A minibinder against a gammaproteobacterial SprT-like protein

The binder covered an exposed strand near the C-terminus of a SprT-like domain-containing protein from Gammaproteobacteria, together with neighbouring helices and loops. Nothing here was measured: all structures and effects on binding were computed.

Target sequence: MDSTDAIAALMSWAVMLSHYPSPTHLPVIEYAPHRFFVEHACGGKKCGAIGWYDNQGTIYIDERLKSQDTVSTRGLIVHEMVHYLQDLSGKFDPTGCRDSRLREQEAYAIQREFIARAAGQAAFLTVMFRDC

Starting binder sequence: FNGAFSSNSEDGVQVSLESEGDFAVTIFAPNKELAELFADLESKEDLSYRELLRILREVIEILEESDEDYSEMIEELEEVIEYLEENFGDLLQ

In silico complex, binder last:
């Protein structure tokens, strides 16, 4: 997913489904090896993270997905685009488990809706949150 | 690649972890039997840990009974179950 037109199309989905205002600038999409996610998203612990928004306008996607333009990969990018829109909105406390959970609940709900509309086959997406 | 990511687009299992240890899984139905199961689950958003394990085991059973070879997908699902039991087993209450 490298073209500006493709990124803009996914942002249009994220805006439409989330009802956040359309941003004046698109986020940057970067691809990174898995060790980047271990270090930055997972605090150095083993994890399965493949997408991460850095709160500075950049979305990171696992480099193994660069050649895979699938509904699953697009849904992951839409999820991180919701975090970009949340960041621009300023409505969440950047610290604290409750607002972190609210941000993720919203992002997964939008990702689920995107997949439901975009997939040509049935899919099951669920999330489990740890308690605060 | 053979882990939580399908090598051929939409036939596999995708596992996603966020900071704080939250867990997400996406499963695309490779056949009609799973598509029917997932259609029945479409409206359930607040699955308990026990319900999720039951569903994952049901998915595996359906795949094992299929005439097609889903052994790679079954292995991925078994890894998801193991991860849930190791990391979310305290939610069985």
């Amino acid at each position: 997913m490298d073209s500006t037109d493709a990124i803009a199309a996914l942002m249009s989905w994220a805006v439409m489904l989330s009802h956040y205002p359309s941003p004046t600038h698109l986020p940057v999409i970067e691809y990174a090896p898995h060790r980047f996610f271990v270090e930055h998203a997972c605090g150095g612990k083993k994890c399965g993270a493949i997408g991460w928004y850095d709160n500075q306008g950049t979305i990171y996607i696992d480099e193994r997905l660069k050649s895979q333009d699938t509904v699953s990969t697009r849904g992951l990018i839409v999820h991180e685009m919701v975090h970009y829109l949340q960041d621009l909105s300023g409505k969440f406390d950047p610290t604290g488990c409750r607002d972190s959970r609210l941000r993720e609940q919203e992002a997964y709900a939008i990702q689920r809706e995107f997949i439901a509309r975009a997939a040509g086959q049935a899919a099951f997406l669920t999330v489990m949150f740890r308690d605060c | 690649f053979n882990g939580a990511f399908s090598s051929n687009s939409e036939d596999g299992v995708q596992v996603s972890l966020e900071s704080e240890g939250d867990f997400a899984v996406t499963i695309f139905a490779p056949n009609k039997e799973l598509a029917e199961l997932f259609a029945d689950l479409e409206s359930k958003e607040d699955l308990s840990y026990r319900e999720l394990l039951r569903i994952l085991r049901e998915v595996i059973e359906i795949l094992e009974e299929s005439d097609e070879d889903y052994s790679e997908m079954i292995e991925e699902l078994e890894e998801v179950i193991e991860y849930l039991e190791e990391n979310f087993g305290d939610l069985l209450q």

The binder's second strand paired with the target's edge through backbone hydrogen bonds, F23 to target M128, V25 to target T126 and I27 to target F124. Binder helices rested on target F124 and M128. The starting design served as the first running best.

The first step combined F23Y, F28I, A35D and Y49L, and its predicted effect on affinity was detrimental. At the end of the binder's second strand, I28 kept target I115 and Q121 but lost the ring's contacts with target S72 and A123. In the helices, L49 gave up target M128, while D35 gained a hydrogen bond to the backbone of target A122. Y23 added packing on target M128. The lost contacts may have outweighed the new ones.

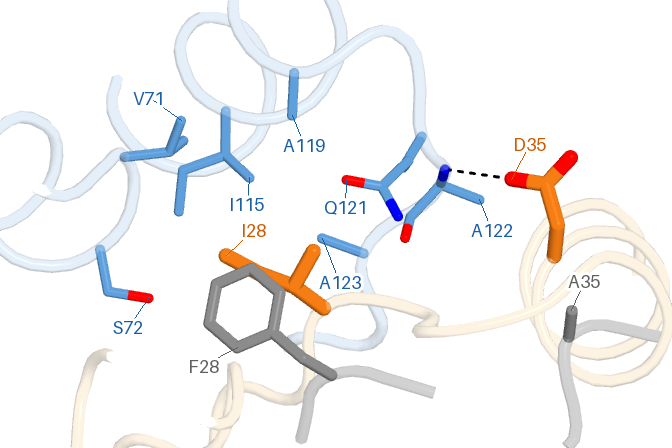
F28I and A35D near target I115, Q121, A122 and A123, with old side chains gray, new ones orange and target residues blue. These views use one predicted model apiece and draw its polar contacts as dashes; the discussion ignores those that don't recur across predictions.

Next came F5W, Q14W, A29V and L84I, which were expected to weaken binding greatly. Binder F5 had touched target I50, Q14 had hydrogen-bonded to target S72, and A29 had lain against target A122. The variant could not be placed reliably, so no single cause could be identified.

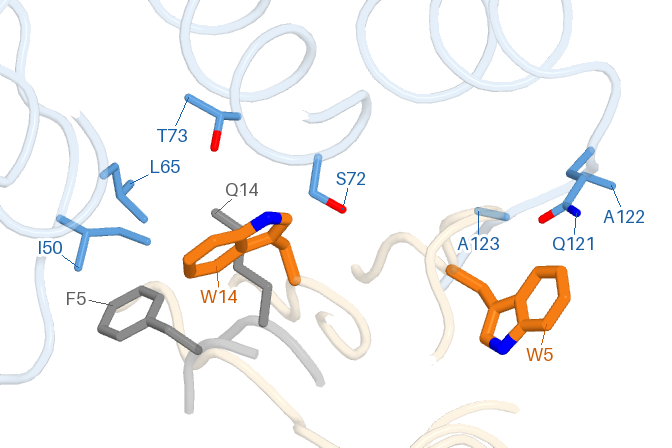
Q14W and F5W near target I50, L65 and S72.

With F23L alone, the variant was predicted to perform worse than the running best. Leucine kept the strand's backbone bond to target M128 and even added packing there, so the contacts did not explain the decline. The ring may have supported the binder's own fold.

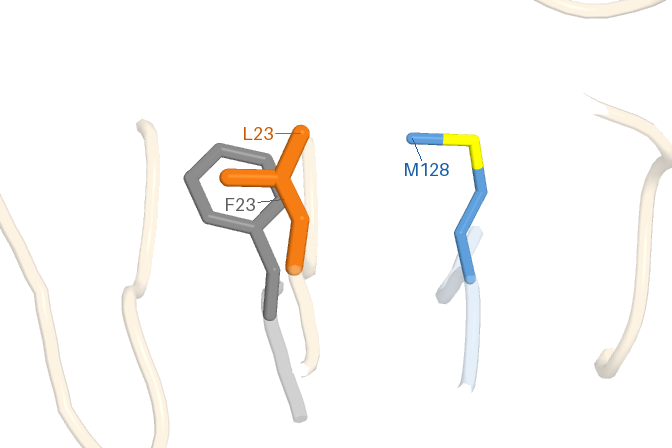
F23L beside target M128.

The predicted effect of Q14F, E45N, L47M and Y83E was beneficial. In the binder's first strand, F14 traded a hydrogen bond to target S72 for packing against target I50, L65, S72 and L76, a largely greasy patch suited to a ring. In the loop after the first helix, N45 hydrogen-bonded to target R112, and M47 added packing on target T126 and a backbone bond to target V127. E83 made no lasting contact. Credit could not be divided, and all four were carried forward.

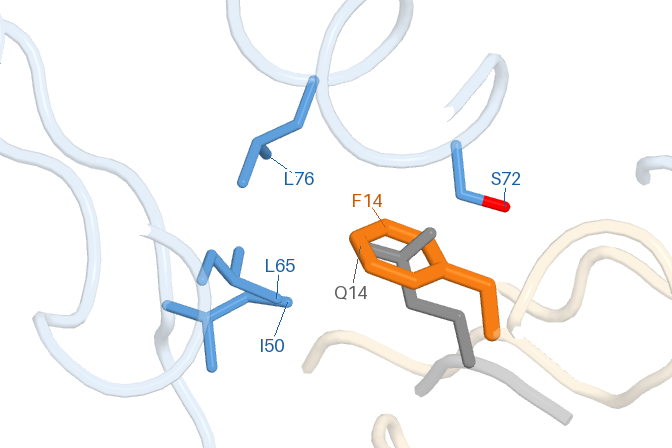
Q14F among target I50, L65, S72 and L76.

G21D was expected to strengthen binding. Glycine, just before the binder's second strand, had only grazed the target, whereas aspartate lay against target R130 and formed a backbone bond with it. Salt bridges also appeared from binder E20 to target K45 and from binder D90 to target R130. The substitution may have settled the loop and extended the strand pairing, and it joined the running best.

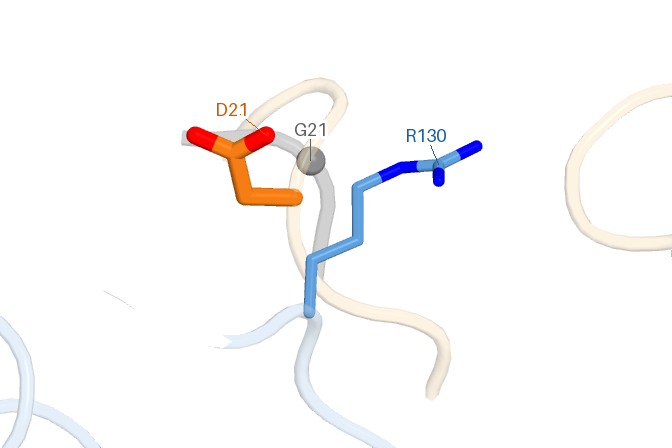
G21D beside target R130.

The variant with D22R and F88I was modelled as performing worse than the running best. On the binder's second strand, R22 replaced a like-charge encounter with target E104 by a salt bridge, but lost the hydrogen bond to target Y108. In the third helix, I88 lost the ring's contacts with target M128 and R130, and the binder shifted. The new charge pair apparently could not compensate.

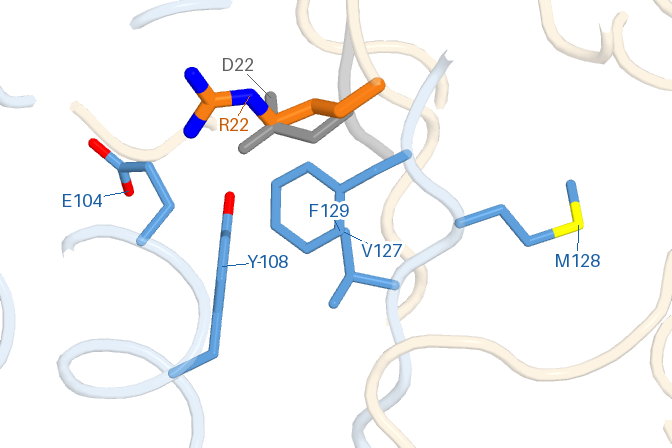
D22R near target E104, Y108, V127 and F129.

For F14L, A24V, D46Y and L84F, the computed effect on affinity was strongly detrimental. The binder moved: L14 left the greasy patch, Y46 lost target F129, and F84 only brushed target M128, where leucine had been seated. V24 kept alanine's contacts with target Y108 and V127. Any of several losses could have been responsible.

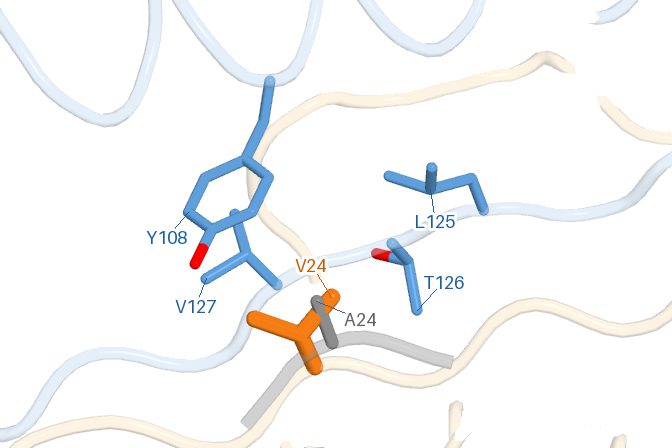
A24V near target Y108 and V127.

K44S was predicted to leave binding about unchanged. This loop lysine had scarcely reached target T126, while the serine made backbone-mediated bonds with target R112, T126 and V127. The added bonds brought no evident benefit, and K44 stayed.

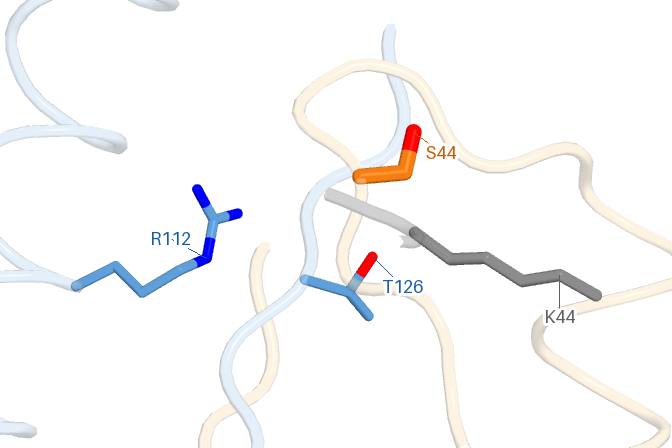
K44S near target R112 and T126.

A variant carrying E10G, E18I, L84V and F88Y was predicted to perform far worse than the running best. In the binder's loops, G10 lost target T70, while I18 escaped the like charges of target E80 and E104 and touched target Y108. Both V84 and Y88 lost target M128, although Y88 kept target R130. Uncovering that methionine plausibly cost more than relieving the repulsion gained.

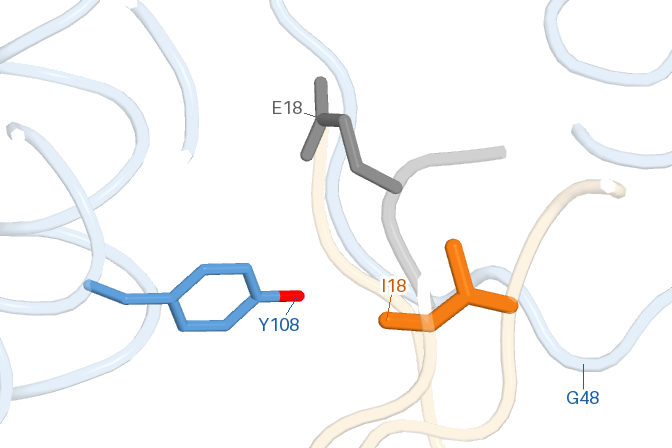
E18I near target G48 and Y108, with the old binder laid onto the new pose.

D11K with F28Y had a detrimental effect on predicted affinity. The loop residue K11 hardly reached the target. Y28 gained a hydrogen bond to target S72 but lost target V71 and A119, and binder F14 slipped off target L65 and L76. The hydroxyl may have suited this mostly nonpolar site poorly, although it was not tested alone.

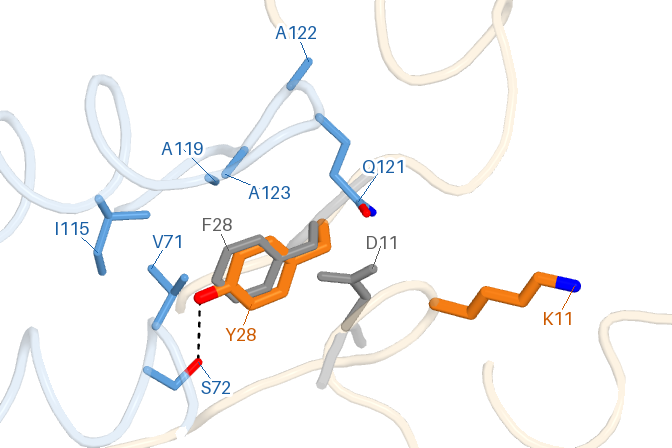
F28Y and D11K near target V71, S72, I115, A119 and Q121.

F23N was expected to weaken binding severely. The backbone bond to target M128 survived, but distant contacts with target G48, I50 and L65 disappeared. As with leucine, the inference was that the ring held the binder in shape, a job for which a small polar side chain would be even less suited.

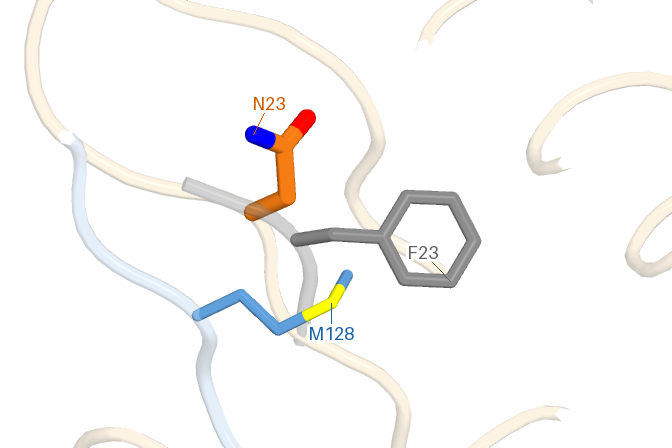
F23N beside target M128.

The F88E variant was predicted to fall short of the running best. Glutamate might have paired with target R130, but it held neither that residue nor target M128, and binder N87 lost its bond to the arginine too. Here the flat ring seemed more useful than an opposite charge.

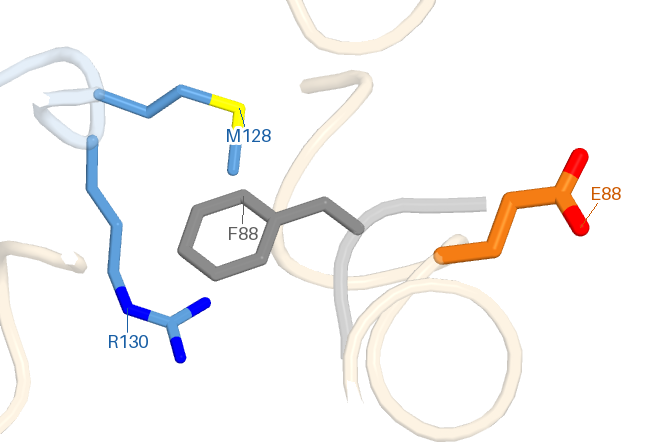
F88E near target M128 and R130.

Together, S6I, E20S, F28Y and A29I had a strongly detrimental predicted effect. Binder S6 had been free of the target, E20 had paired with target K45, and F28 and A29 had fitted around target Q121 to A123. No trustworthy arrangement emerged. Branching at position 29, also present in the earlier unplaced variant, may have crowded the strand's end, but was never isolated.

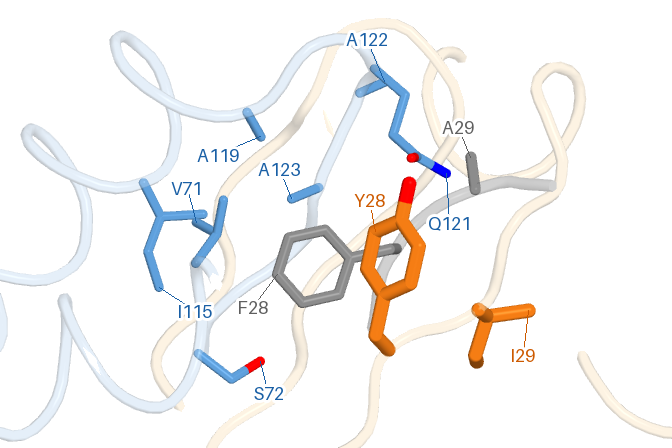
F28Y and A29I near target I115, Q121, A122 and A123, with the variant laid onto the earlier design's pose.

L41A and F88V were expected to weaken binding sharply. In the binder's first helix, A41 no longer reached target F124, and in the third, V88 lost target M128 and R130. The binder shifted, probably because helix packing had been thinned at both ends of the target strand.

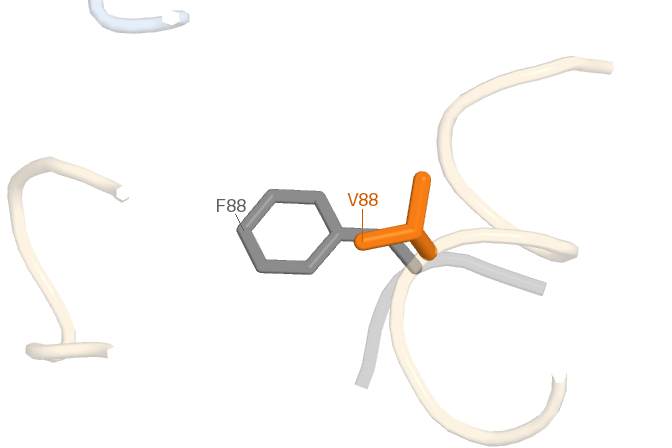
F88V, with the old binder laid onto the new pose and no target residue close enough to be drawn.

Pairing F23L with F38Q gave a variant predicted to perform far worse than the running best. F38, in the binder's first helix, had covered target A123 and F124, and the variant had no dependable placement. Since F23L alone had been milder, albeit in an earlier design, a polar group on this nonpolar surface probably added to the damage.

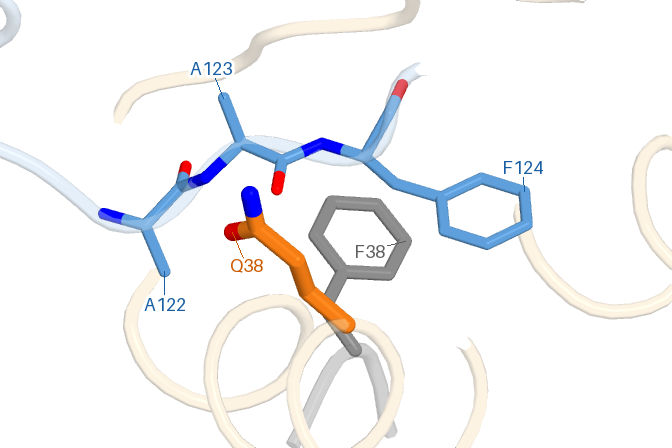
F38Q near target A122, A123 and F124, with the variant laid onto the earlier design's pose.

Essentially no effect on affinity was expected from E20K. Reversing this loop charge removed the salt bridge to target K45, while the new residue made a backbone bond with target R130. The bridge therefore seemed dispensable, though E20 was retained.

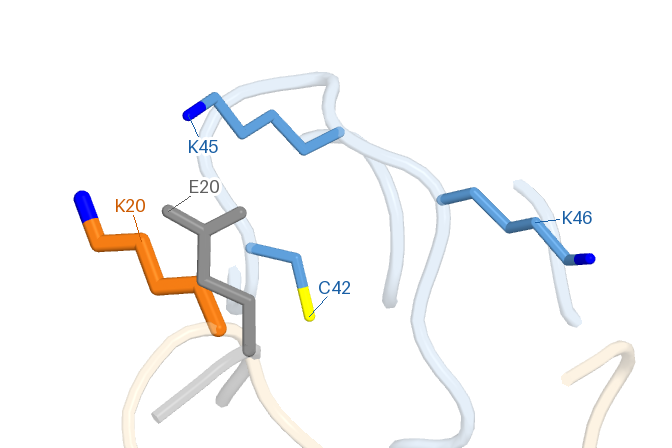
E20K near target C42, K45 and K46.

L84F alone was predicted to weaken binding greatly. Leucine in the binder's third helix had rested on target M128, but the larger ring made only glancing contact. The binder moved, and its F14 lost target L65 and L76. Leucine's particular shape seemed to matter, and this substitution could by itself have explained the decline of the earlier combination containing it.

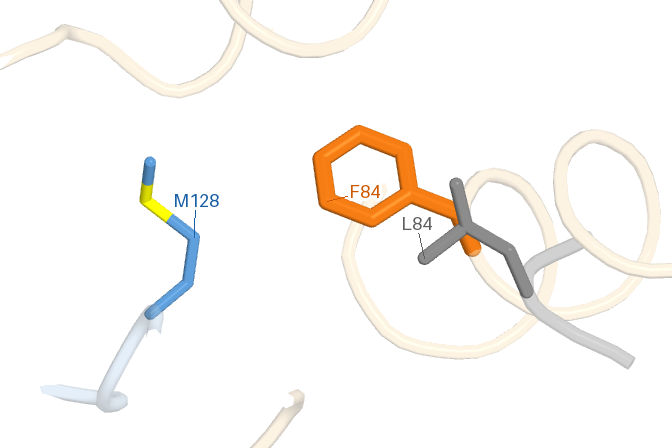
L84F beside target M128.

With G3D and E20Q, the modelled performance was far below that of the running best. Neither residue at binder position 3 held the target. Q20 lost the bridge to target K45, the binder shifted, and its M47 lost the backbone bond to target V127. Because E20K had shed the same bridge harmlessly, that loss was an unlikely explanation, and the cause remained unclear.

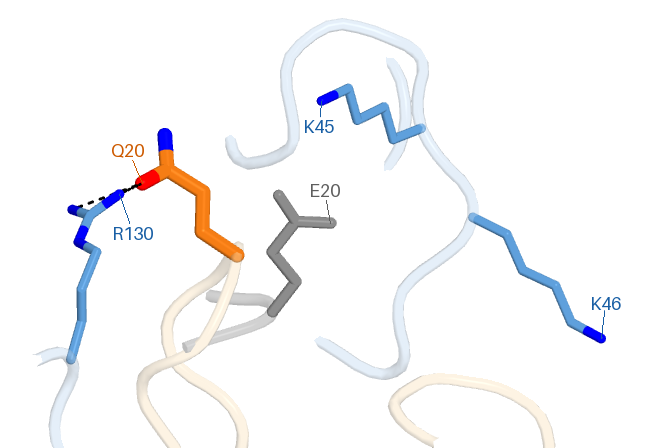
E20Q near target K45, K46 and R130.

F5Q with D46E had a beneficial effect on predicted affinity. Binder position 5 had no persistent contact before or after. In the loop, D46 had simply touched target F129, whereas E46, one methylene longer, also packed against target V127, formed a salt bridge with target R101 and hydrogen-bonded to target Q105. That reach was the likelier source of the gain, although it was not isolated, and both substitutions were kept.

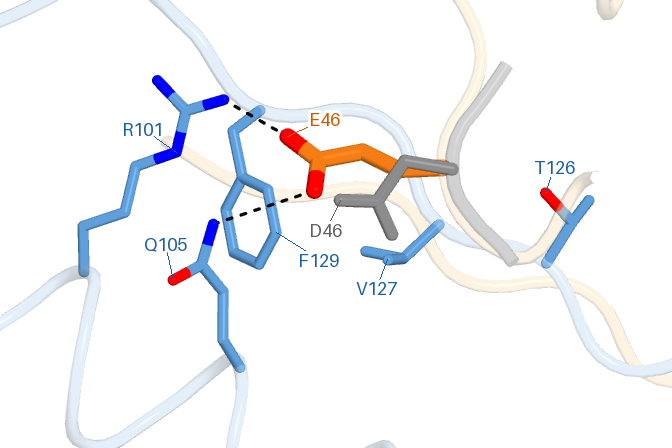
D46E among target R101, Q105, V127 and F129.

The best design overall carried F5Q, Q14F, G21D, E45N, D46E, L47M and Y83E. It was predicted to bind far better than the start, with a confidently modelled interface.

Final binder sequence: FNGAQSSNSEDGVFVSLESEDDFAVTIFAPNKELAELFADLESKNEMSYRELLRILREVIEILEESDEDYSEMIEELEEVIEELEENFGDLLQ

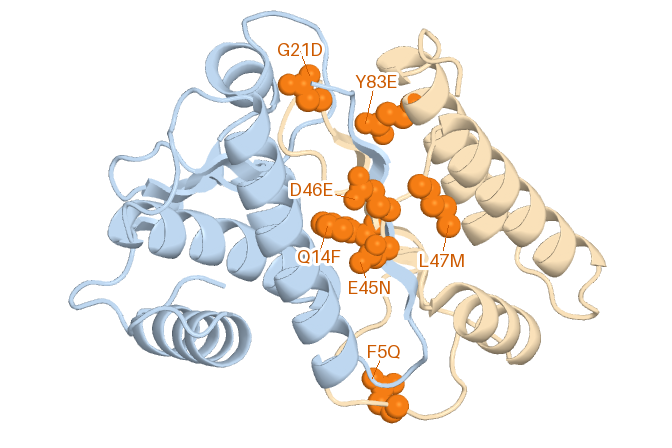
The whole final complex, with the target pale blue, the binder pale orange and side chains that differ from the start as orange spheres.

The predictions favored a binder that paired its backbone with the target's edge from A122 to R130, through binder positions 21 to 29, and covered that edge with nonpolar side chains: F38, L41 and M47 over target F124, and Y49, L84 and F88 around target M128. They also favored phenylalanine at binder position 14 for target I50, L65 and L76, at 28 beside target I115, and at 23, probably for the binder's own structure. Among polar residues, the favored designs had D21 beside target R130, N45 at target R112 and E46 reaching target R101 and Q105. The support was most direct for D21, F23, L84 and F88, where single substitutions were tested.

The predictions argued against replacing F23 or F88, enlarging L84 and, less certainly, branching at binder position 29 or thinning the cover over target F124. Binder positions 20 and 44 each tolerated a substitution, and extra hydrogen bonds or salt bridges were a poor trade when nonpolar packing was lost with them.